# Designing an antibody Fv against a recombinase-domain protein

The target is a resolvase/invertase-type recombinase catalytic domain-containing protein from Planococcaceae, possibly represented here by a single domain.

Target sequence: MTAQGQAALSLAEFDKSAMMDGIRSMIHEAAITGARLVFIVNEKLGTTREAIFIVTLLRLHGYEVKFHQEGISIKL

Starting Fv: VH: EVKLEESGGGLVQPGGSMKLSCVASGFSIGLYIMNWVRQSPEKGLDWVAEIFPGLPDAVTHYAESVKGRFTISRDDSKNSVYLQMNNLRPEDTGIYYCTPFEPSSDYWGQGTLVTVSA VL: DVVMTQTPLSLPVSLGDQASISCRSSQSLLTEFGNTLLHWFLQKPGQSPKLLIYKASNRASGVPERFSGSGSGTDFTLKISRVEAEDLGVYFCSQWNFDSLTFGGGTKLEIK

A model of the two together, with the target as the first chain:
């Protein structure tokens, strides 16, 4: 029996996390200024698993997201 | 060039089992939710299962009609998705496609035919 | 699960007619970001489905301007302003959420 309730957030819990709220704020501010693309550097994406969750959640919310060597791009 | 190649279909009797495979090229499945979708003349397009990225312990969801009988899995190192189908029924007959989730574009292979008939 | 109800099941037309296909969802498809996760596909005879419209109103790459999508919340419409022979086939609406991808029952666009 593993001690499994204390490790990483589930995707649903991650969707409510402070990290994901930060991503939402970046998108909102870019959209207000009329930007058509937001780039988020690797340093703001956390671990590999967290980055995959961010991309997955953004796609589930309807955004086109691509991986690049230095971060992700989100088409608004 | 993105390609998806489904395989493993064929004729099977009710109550039987079958495993479908899907091999992707031109993109990494490790970054995508992957789905099985089936199509029959009676039901049209009918979603079967999804598997989230983020191995190990990837989240899966199933259509109610297949829950408990079908198991989706992925092997990101082989860029492949699988569907284990058990206790097959005639209503499971159809062409099975695997497809990644992408909100602004789509990719489909040719599908693999599963026929469940006495 | 989100239920997608599509009407009509069959839509006979003459070439050059306007066609209109309806899709209704059992719950709102609007996300917190303002995206509406309703998509339309066309499947021509003998082919795999192809995306026509994503996020209710955006045409996919290569889709002619005679196709337009509209709607909000739970009620959606696909319109073809002047039907051409290449438009014949079965149209599906679909939605995606965390738990499932579901499709409407399809509308067969055919010559009367």
């Amino acid at each position: 029996m593993t001690a499994q309730g204390q490790a990483a957030l589930s995707l649903a819990e991650f969707d409510k996390s402070a990290m994901m709220d930060g991503i939402r704020s970046m998108i909102h501010e870019a959209a207000i200024t009329g930007a058509r693309l937001v780039f988020i550097v690797n340093e703001k994406l956390g671990t590999t698993r967290e980055a995959i969750f961010i991309v997955t959640l953004l796609r589930l919310h309807g955004y086109e997201v691509k991986f690049h060597q230095e971060g992700i791009s989100i088409k608004l | 060039e993105v390609k998806l190649e489904e395989s493993g279909g064929g004729l099977v009797q009710p109550g039987g089992s079958m495993k479908l495979s899907c091999v992707a090229s031109g993109f990494s499945i490790g970054l995508y939710i992957m789905n099985w979708v089936r199509q029959s003349p009676e039901k049209g397009l009918d979603w079967v299962a999804e598997i989230f990225p983020g191995l190990p312990d990837a989240v899966t969801h199933y259509a109610e009609s297949v829950k408990g009988r079908f198991t989706i899995s992925r092997d990101d190192s082989k860029n492949s998705v699988y569907l284990q189908m058990n206790n097959l029924r005639p209503e499971d007959t159809g062409i099975y496609y695997c497809t990644p989730f992408e909100p602004s574009s789509d990719y489909w292979g040719q599908g693999t035919l599963v026929t469940v008939s006495a | 699960d989100v239920v997608m109800t599509q009407t009509p099941l069959s839509l006979p037309v003459s070439l050059g007619d306007q066609a209109s296909i309806s899709c209704r969802s059992s719950q709102s498809l609007l996300t917190e970001f303002g995206n509406t996760l309703l998509h339309w596909f066309l499947q021509k005879p003998g082919q795999s489905p192809k995306l026509l419209i994503y996020k209710a109103s955006n045409r996919a790459s290569g889709v002619p301007e005679r196709f337009s999508g509209s709607g909000s919340g739970t009620d959606f419409t696909l319109k073809i302003s002047r039907v051409e022979a290449e438009d014949l086939g079965v149209y599906f609406c679909s939605q995606w959420n965390f738990d499932s991808l579901t499709f409407g029952g399809g509308t067969k666009l055919e010559i009367k």

The site is largely helical. It runs from a hydrophobic stretch (I52, F53, T56, L57 and L60, with L11 nearby) through H61 into a loop of G62, Y63 and E64. R24, R49 and R59 supply positive charges, and a strand contributes F67.

All structures and binding effects described here are computed predictions, not measurements. Numbering is sequential along each chain and follows no antibody convention. Each trial modifies the best design so far, called the parent sequence, and is compared with it.

1. The substitution is N to S at light-chain position 35, and the predicted hold on the target is looser. N35 hydrogen-bonds to the backbone of target H61 and lies against H61 and G62. Serine may be too short to reach that backbone, although the variant cannot be placed reliably. The parent sequence stays.

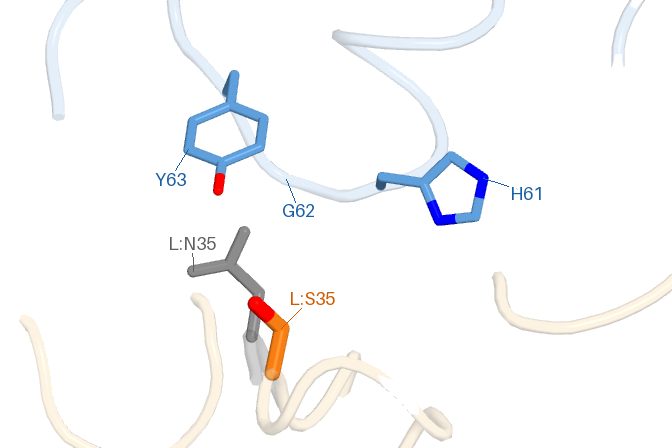
Light-chain N to S at position 35, overlaid on the parent pose near target H61, G62 and Y63, with the old side chain gray, the new one orange and target residues blue. The close-ups each come from a single predicted structure, whose polar contacts are dashed; only those that persist from model to model count as bonds in the text.

2. With L to I at heavy-chain position 31 and F to L at light-chain position 33, binding is predicted to fall sharply. L31 touches target F67 and makes a backbone hydrogen bond to R59, while F33 meets target R24, H61 and Y63. Losing the ring could spoil that packing, but the new contacts are uncertain and either substitution could be responsible. Neither is kept.

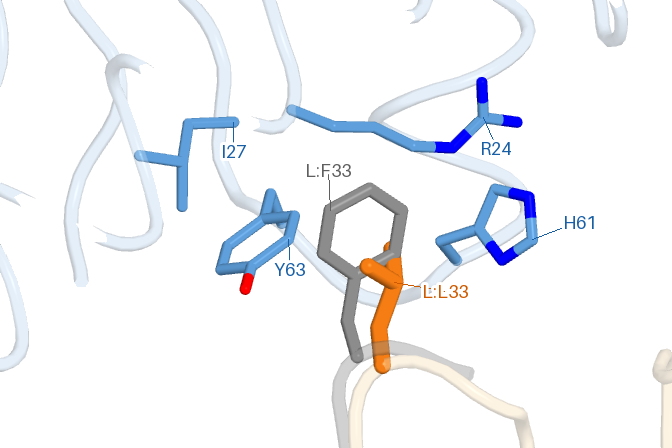
Light-chain F to L at position 33, overlaid on the parent pose near target R24, I27, H61 and Y63.

3. Combining E to D at heavy-chain position 102 with F to G at light-chain position 33 severely compromises predicted affinity. Aspartate shortens the side chain that forms a salt bridge with target R59, and glycine removes the ring beside target H61. Both are plausible costs, though no dependable binding geometry emerges. The pair is discarded.

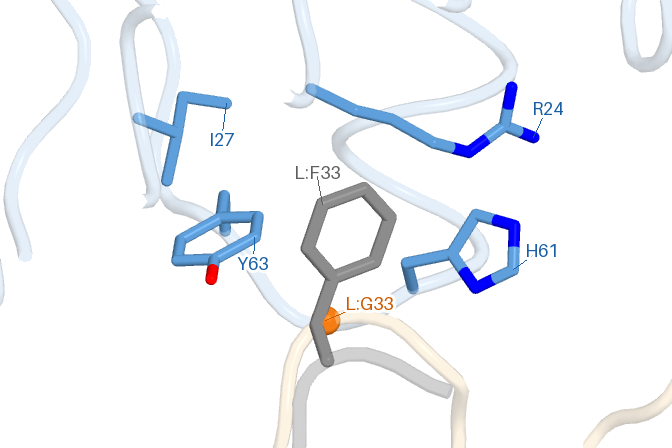
Light-chain F to G at position 33, overlaid on the parent pose near target R24, I27, H61 and Y63.

4. For Y to E at heavy-chain position 32 with L to H at light-chain position 37, the prediction is much worse binding. Y32 rests on target R59, and L37 on target H61. An acid near arginine might seem attractive, but these polar replacements may sacrifice useful packing. The variant has no clear placement and is dropped.

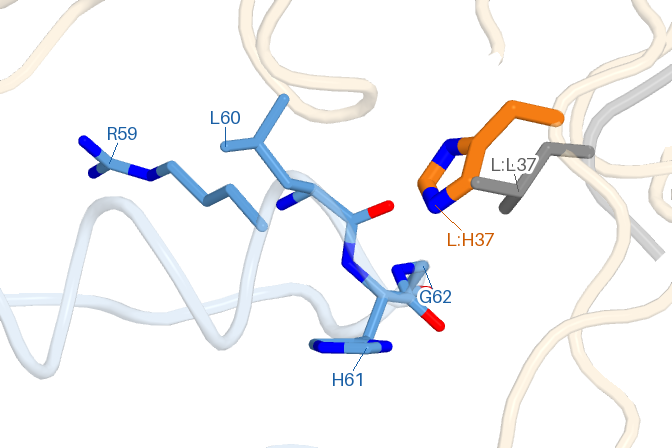
Light-chain L to H at position 37, overlaid on the parent pose near target R59 through G62.

5. The substitution is S to N at heavy-chain position 105, and the modelled hold loosens. S105 has no consistent contact with the target, and the variant's position is uncertain, so the contacts do not explain the loss. Serine stays.

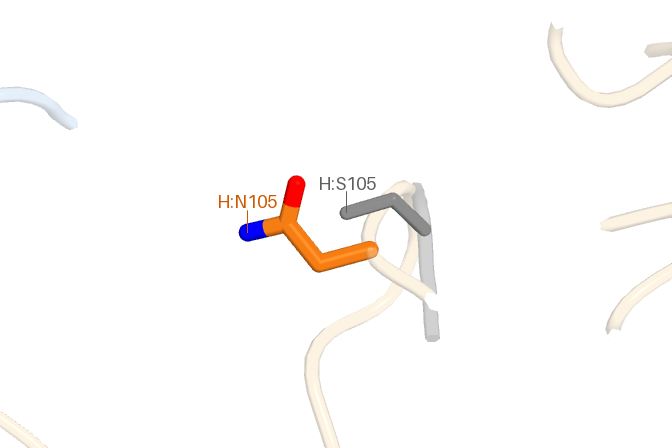
Heavy-chain S to N at position 105, with no target residue close enough to draw.

6. With F to H at heavy-chain position 101, binding is predicted to be enhanced. Histidine lies against target R59 and L60 just as phenylalanine does, and light-chain F33 gains contact with target I27. A smaller, more polar ring may better suit a spot shared by a charged and a hydrophobic residue. This variant becomes the parent sequence.

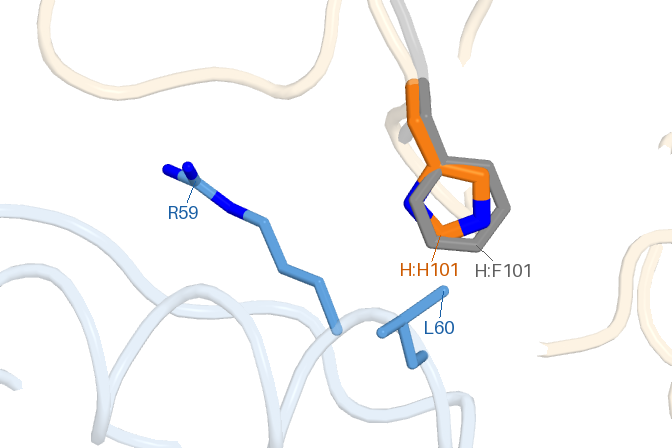
Heavy-chain F to H at position 101, beside target R59 and L60.

7. Pairing F to G at heavy-chain position 52 with P to F at heavy-chain position 56 compromises computed affinity. P56 only grazes target R49, whereas F56 reaches target I52 and F53, and heavy-chain L31 and L55 also gain I52. Glycine, however, gives up the contacts of F52 with target L11, T56 and L60, which may outweigh those gains. Neither substitution is kept.

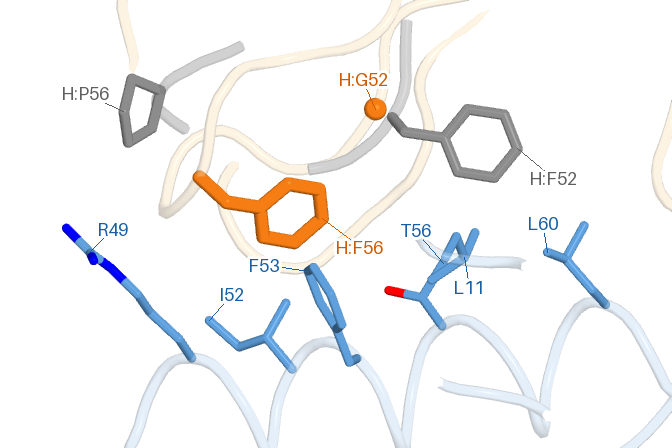
Heavy-chain F to G at position 52 and P to F at position 56, with target L11, I52, F53, T56 and L60.

8. For D to G at heavy-chain position 106, much worse binding is expected. Neither residue steadily touches the target, yet heavy-chain H101 and P103 both lose target R59, while light-chain Y54 gains a hydrogen bond to target E64. D106 may therefore support the shape of the CDR-H3 loop, which flexible glycine would relax. Aspartate stays.

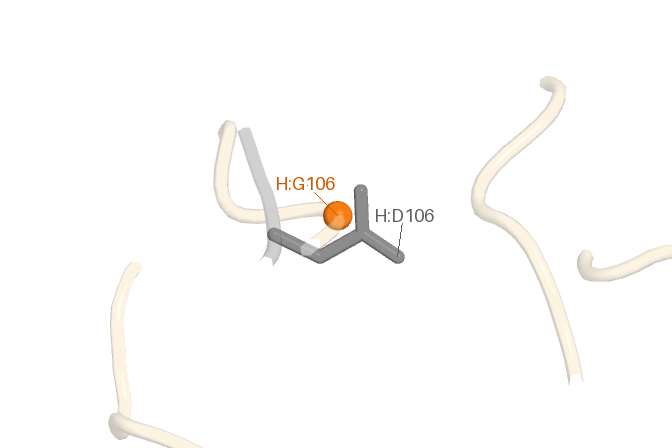
Heavy-chain D to G at position 106, with no target residue close enough to draw.

9. The substitutions are L to T at heavy-chain position 31 and P to I at heavy-chain position 56, and the predicted hold is far tighter. T31 keeps leucine's contacts, touches target I52 and adds a hydrogen bond to R59, as its hydroxyl allows. I56 covers target I52, F53 and T56, a good chemical match for a branched hydrocarbon. Nearby, heavy-chain L55 gains target I52 and heavy-chain D57 forms a salt bridge with target R49, although heavy-chain F52 loses target L60. The credit cannot be divided, and both substitutions enter the parent sequence.

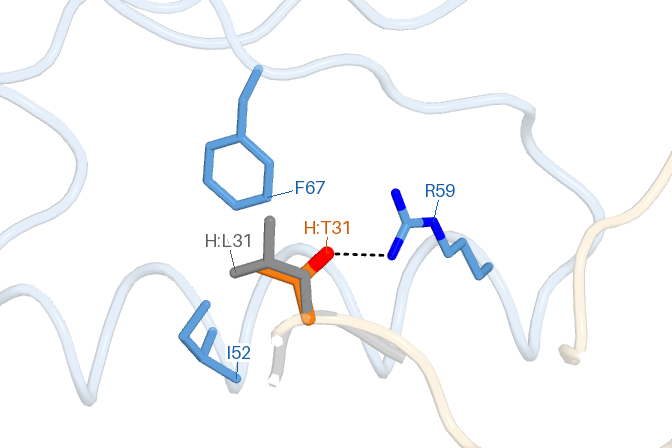
Heavy-chain L to T at position 31, beside target I52, R59 and F67.

10. With I to M at heavy-chain position 56 and F to I at light-chain position 33, modelled binding is reduced. M56 keeps isoleucine's contacts and adds target L11, but I33 no longer reaches target I27. Light-chain E32 loses its salt bridge to target R24 and its contact with H61, and heavy-chain P103 loses target R59. The missing ring is a plausible but unproven cause. The parent sequence stands.

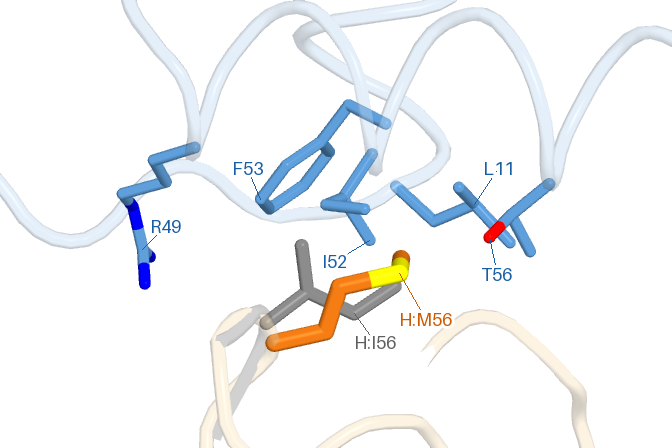
Heavy-chain I to M at position 56, among target L11, R49, I52, F53 and T56.

11. Combining T to Q at heavy-chain position 31 with K to Q at light-chain position 55 greatly weakens predicted affinity. T31 hydrogen-bonds to target R59, and K55 to the backbone of target G62. Glutamine can also form hydrogen bonds, but its length may not suit one or both places. Without a reliable structure this remains conjecture, and the pair is dropped.

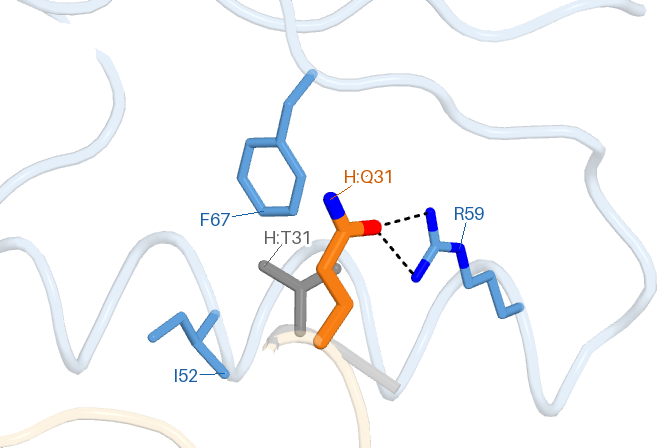
Heavy-chain T to Q at position 31, with target I52, R59 and F67.

12. For F to L at light-chain position 33 with F to V at light-chain position 98, the prediction is much worse binding. L33 loses target I27, and V98 keeps target L60 but loses L57 and H61. The Fv shifts, with heavy-chain H101 and P103 leaving target R59, and P103 also leaving G62. The rings may help seat the whole binder, and both are retained.

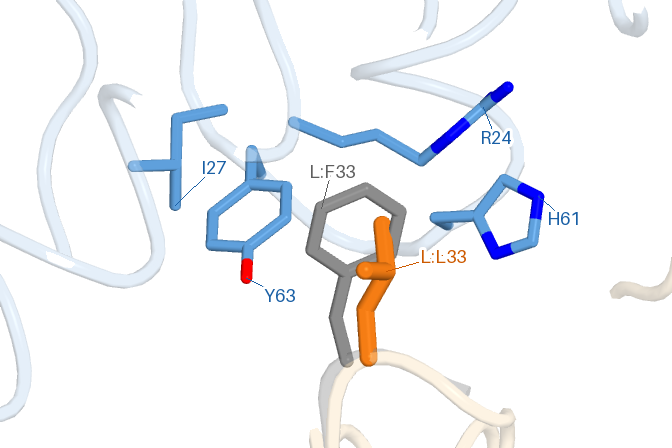
Light-chain F to L at position 33, beside target R24, I27, H61 and Y63.

13. The substitutions are S to F at heavy-chain position 104 and F to I at light-chain position 98, and the computed hold is looser. F104 trades a hydrogen bond to target E64 for packing against Y63 and E64, while I98 retains only target L60. Heavy-chain H101 and P103 again lose target R59, although heavy-chain I56 gains target L11. The added packing apparently fails to cover the losses, and neither substitution is kept.

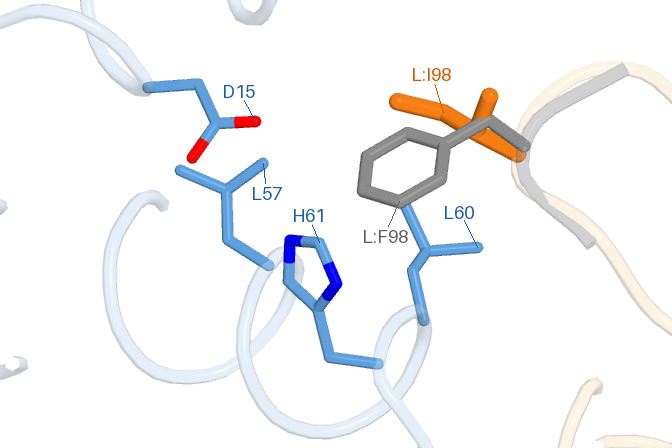
Light-chain F to I at position 98, near target D15, L57, L60 and H61.

14. With D to G at heavy-chain position 57, predicted binding is roughly maintained. The salt bridge to target R49 disappears, and glycine makes no lasting contact in its place. The bridge seems to contribute little, as is common when water competes for both charges. The parent sequence keeps D57.

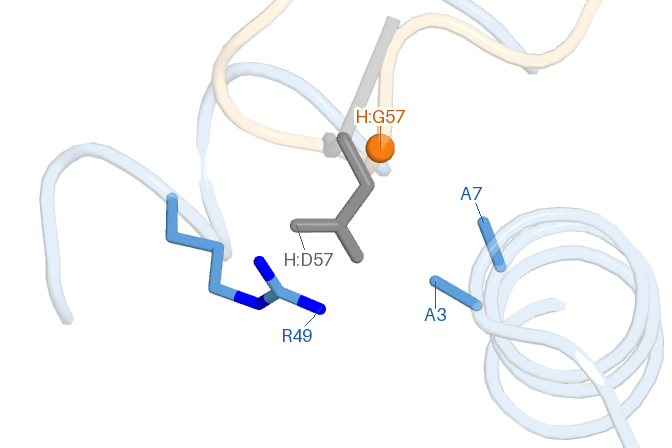
Heavy-chain D to G at position 57, near target A3, A7 and R49.

15. Pairing F to Y at heavy-chain position 52 with G to S at heavy-chain position 54 boosts predicted affinity. Y52 keeps target L11 but loses T56, and position 54 has no steady contact before or after. These contacts do not explain the gain, though serine might stiffen the loop or the added hydroxyls might suit exposed positions. Both substitutions join the parent sequence.

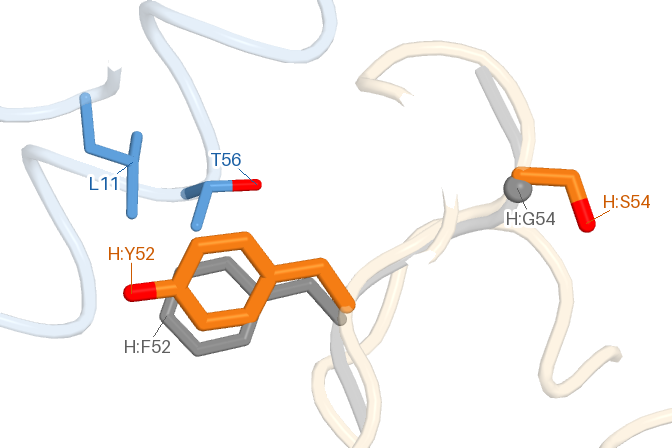
Heavy-chain F to Y at position 52 and G to S at position 54, with target L11 and T56.

16. For E to D at light-chain position 32 with F to Y at light-chain position 98, little change in binding is expected. The shorter D32 loses target R24 and H61, including the salt bridge. Y98 keeps target L60 and touches L57 in place of H61. Both substitutions may be tolerated, or their effects may cancel. Neither is carried forward.

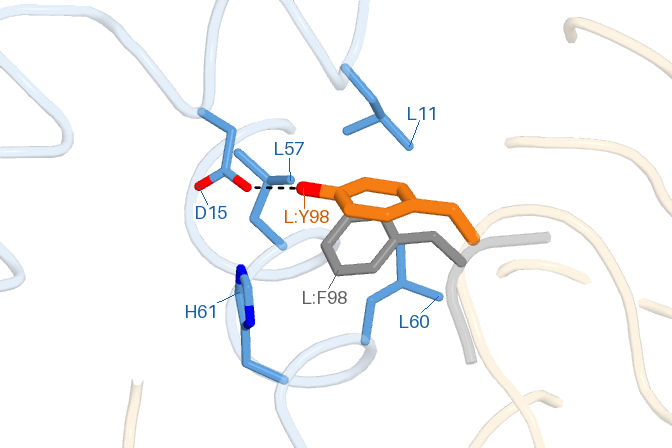
Light-chain F to Y at position 98, near target L11, D15, L57, L60 and H61.

The best design comes from trial 15 and is predicted to bind far better than the starting Fv, with a confidently modelled interface. Its substitutions all lie in the heavy chain: L to T at position 31, F to Y at 52, G to S at 54, P to I at 56 and F to H at 101.

Final Fv: VH: EVKLEESGGGLVQPGGSMKLSCVASGFSIGTYIMNWVRQSPEKGLDWVAEIYPSLIDAVTHYAESVKGRFTISRDDSKNSVYLQMNNLRPEDTGIYYCTPHEPSSDYWGQGTLVTVSA VL: DVVMTQTPLSLPVSLGDQASISCRSSQSLLTEFGNTLLHWFLQKPGQSPKLLIYKASNRASGVPERFSGSGSGTDFTLKISRVEAEDLGVYFCSQWNFDSLTFGGGTKLEIK

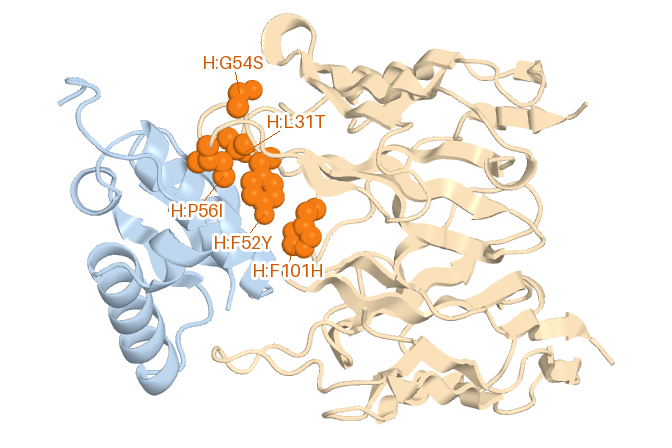
The final complex, with the target pale blue, the binder pale orange and side chains that differ from the start as orange spheres.

The predictions favor a binder that covers the hydrophobic helix and surrounds target R59 with compact polar groups and rings. In the heavy chain, this means a small hydrogen-bonding residue at 31, tyrosine at 32 and histidine at 101 around that arginine. Isoleucines at 33 and 56 cover the helix, and an aromatic residue at 52 meets target L11. In the light chain, the predictions favor aromatic rings at 33 and 98 near target H61, with N35 and K55 hydrogen-bonding to the backbone of target H61 and G62.

They disfavor replacing those aromatic rings with aliphatic side chains or glycine, shortening light-chain N35, or disturbing heavy-chain S105 and D106, which matter without steadily touching the target. The salt bridge to target R49 appears dispensable, and the one to R24 may be too. Preferences drawn from paired substitutions remain less certain than those tested alone.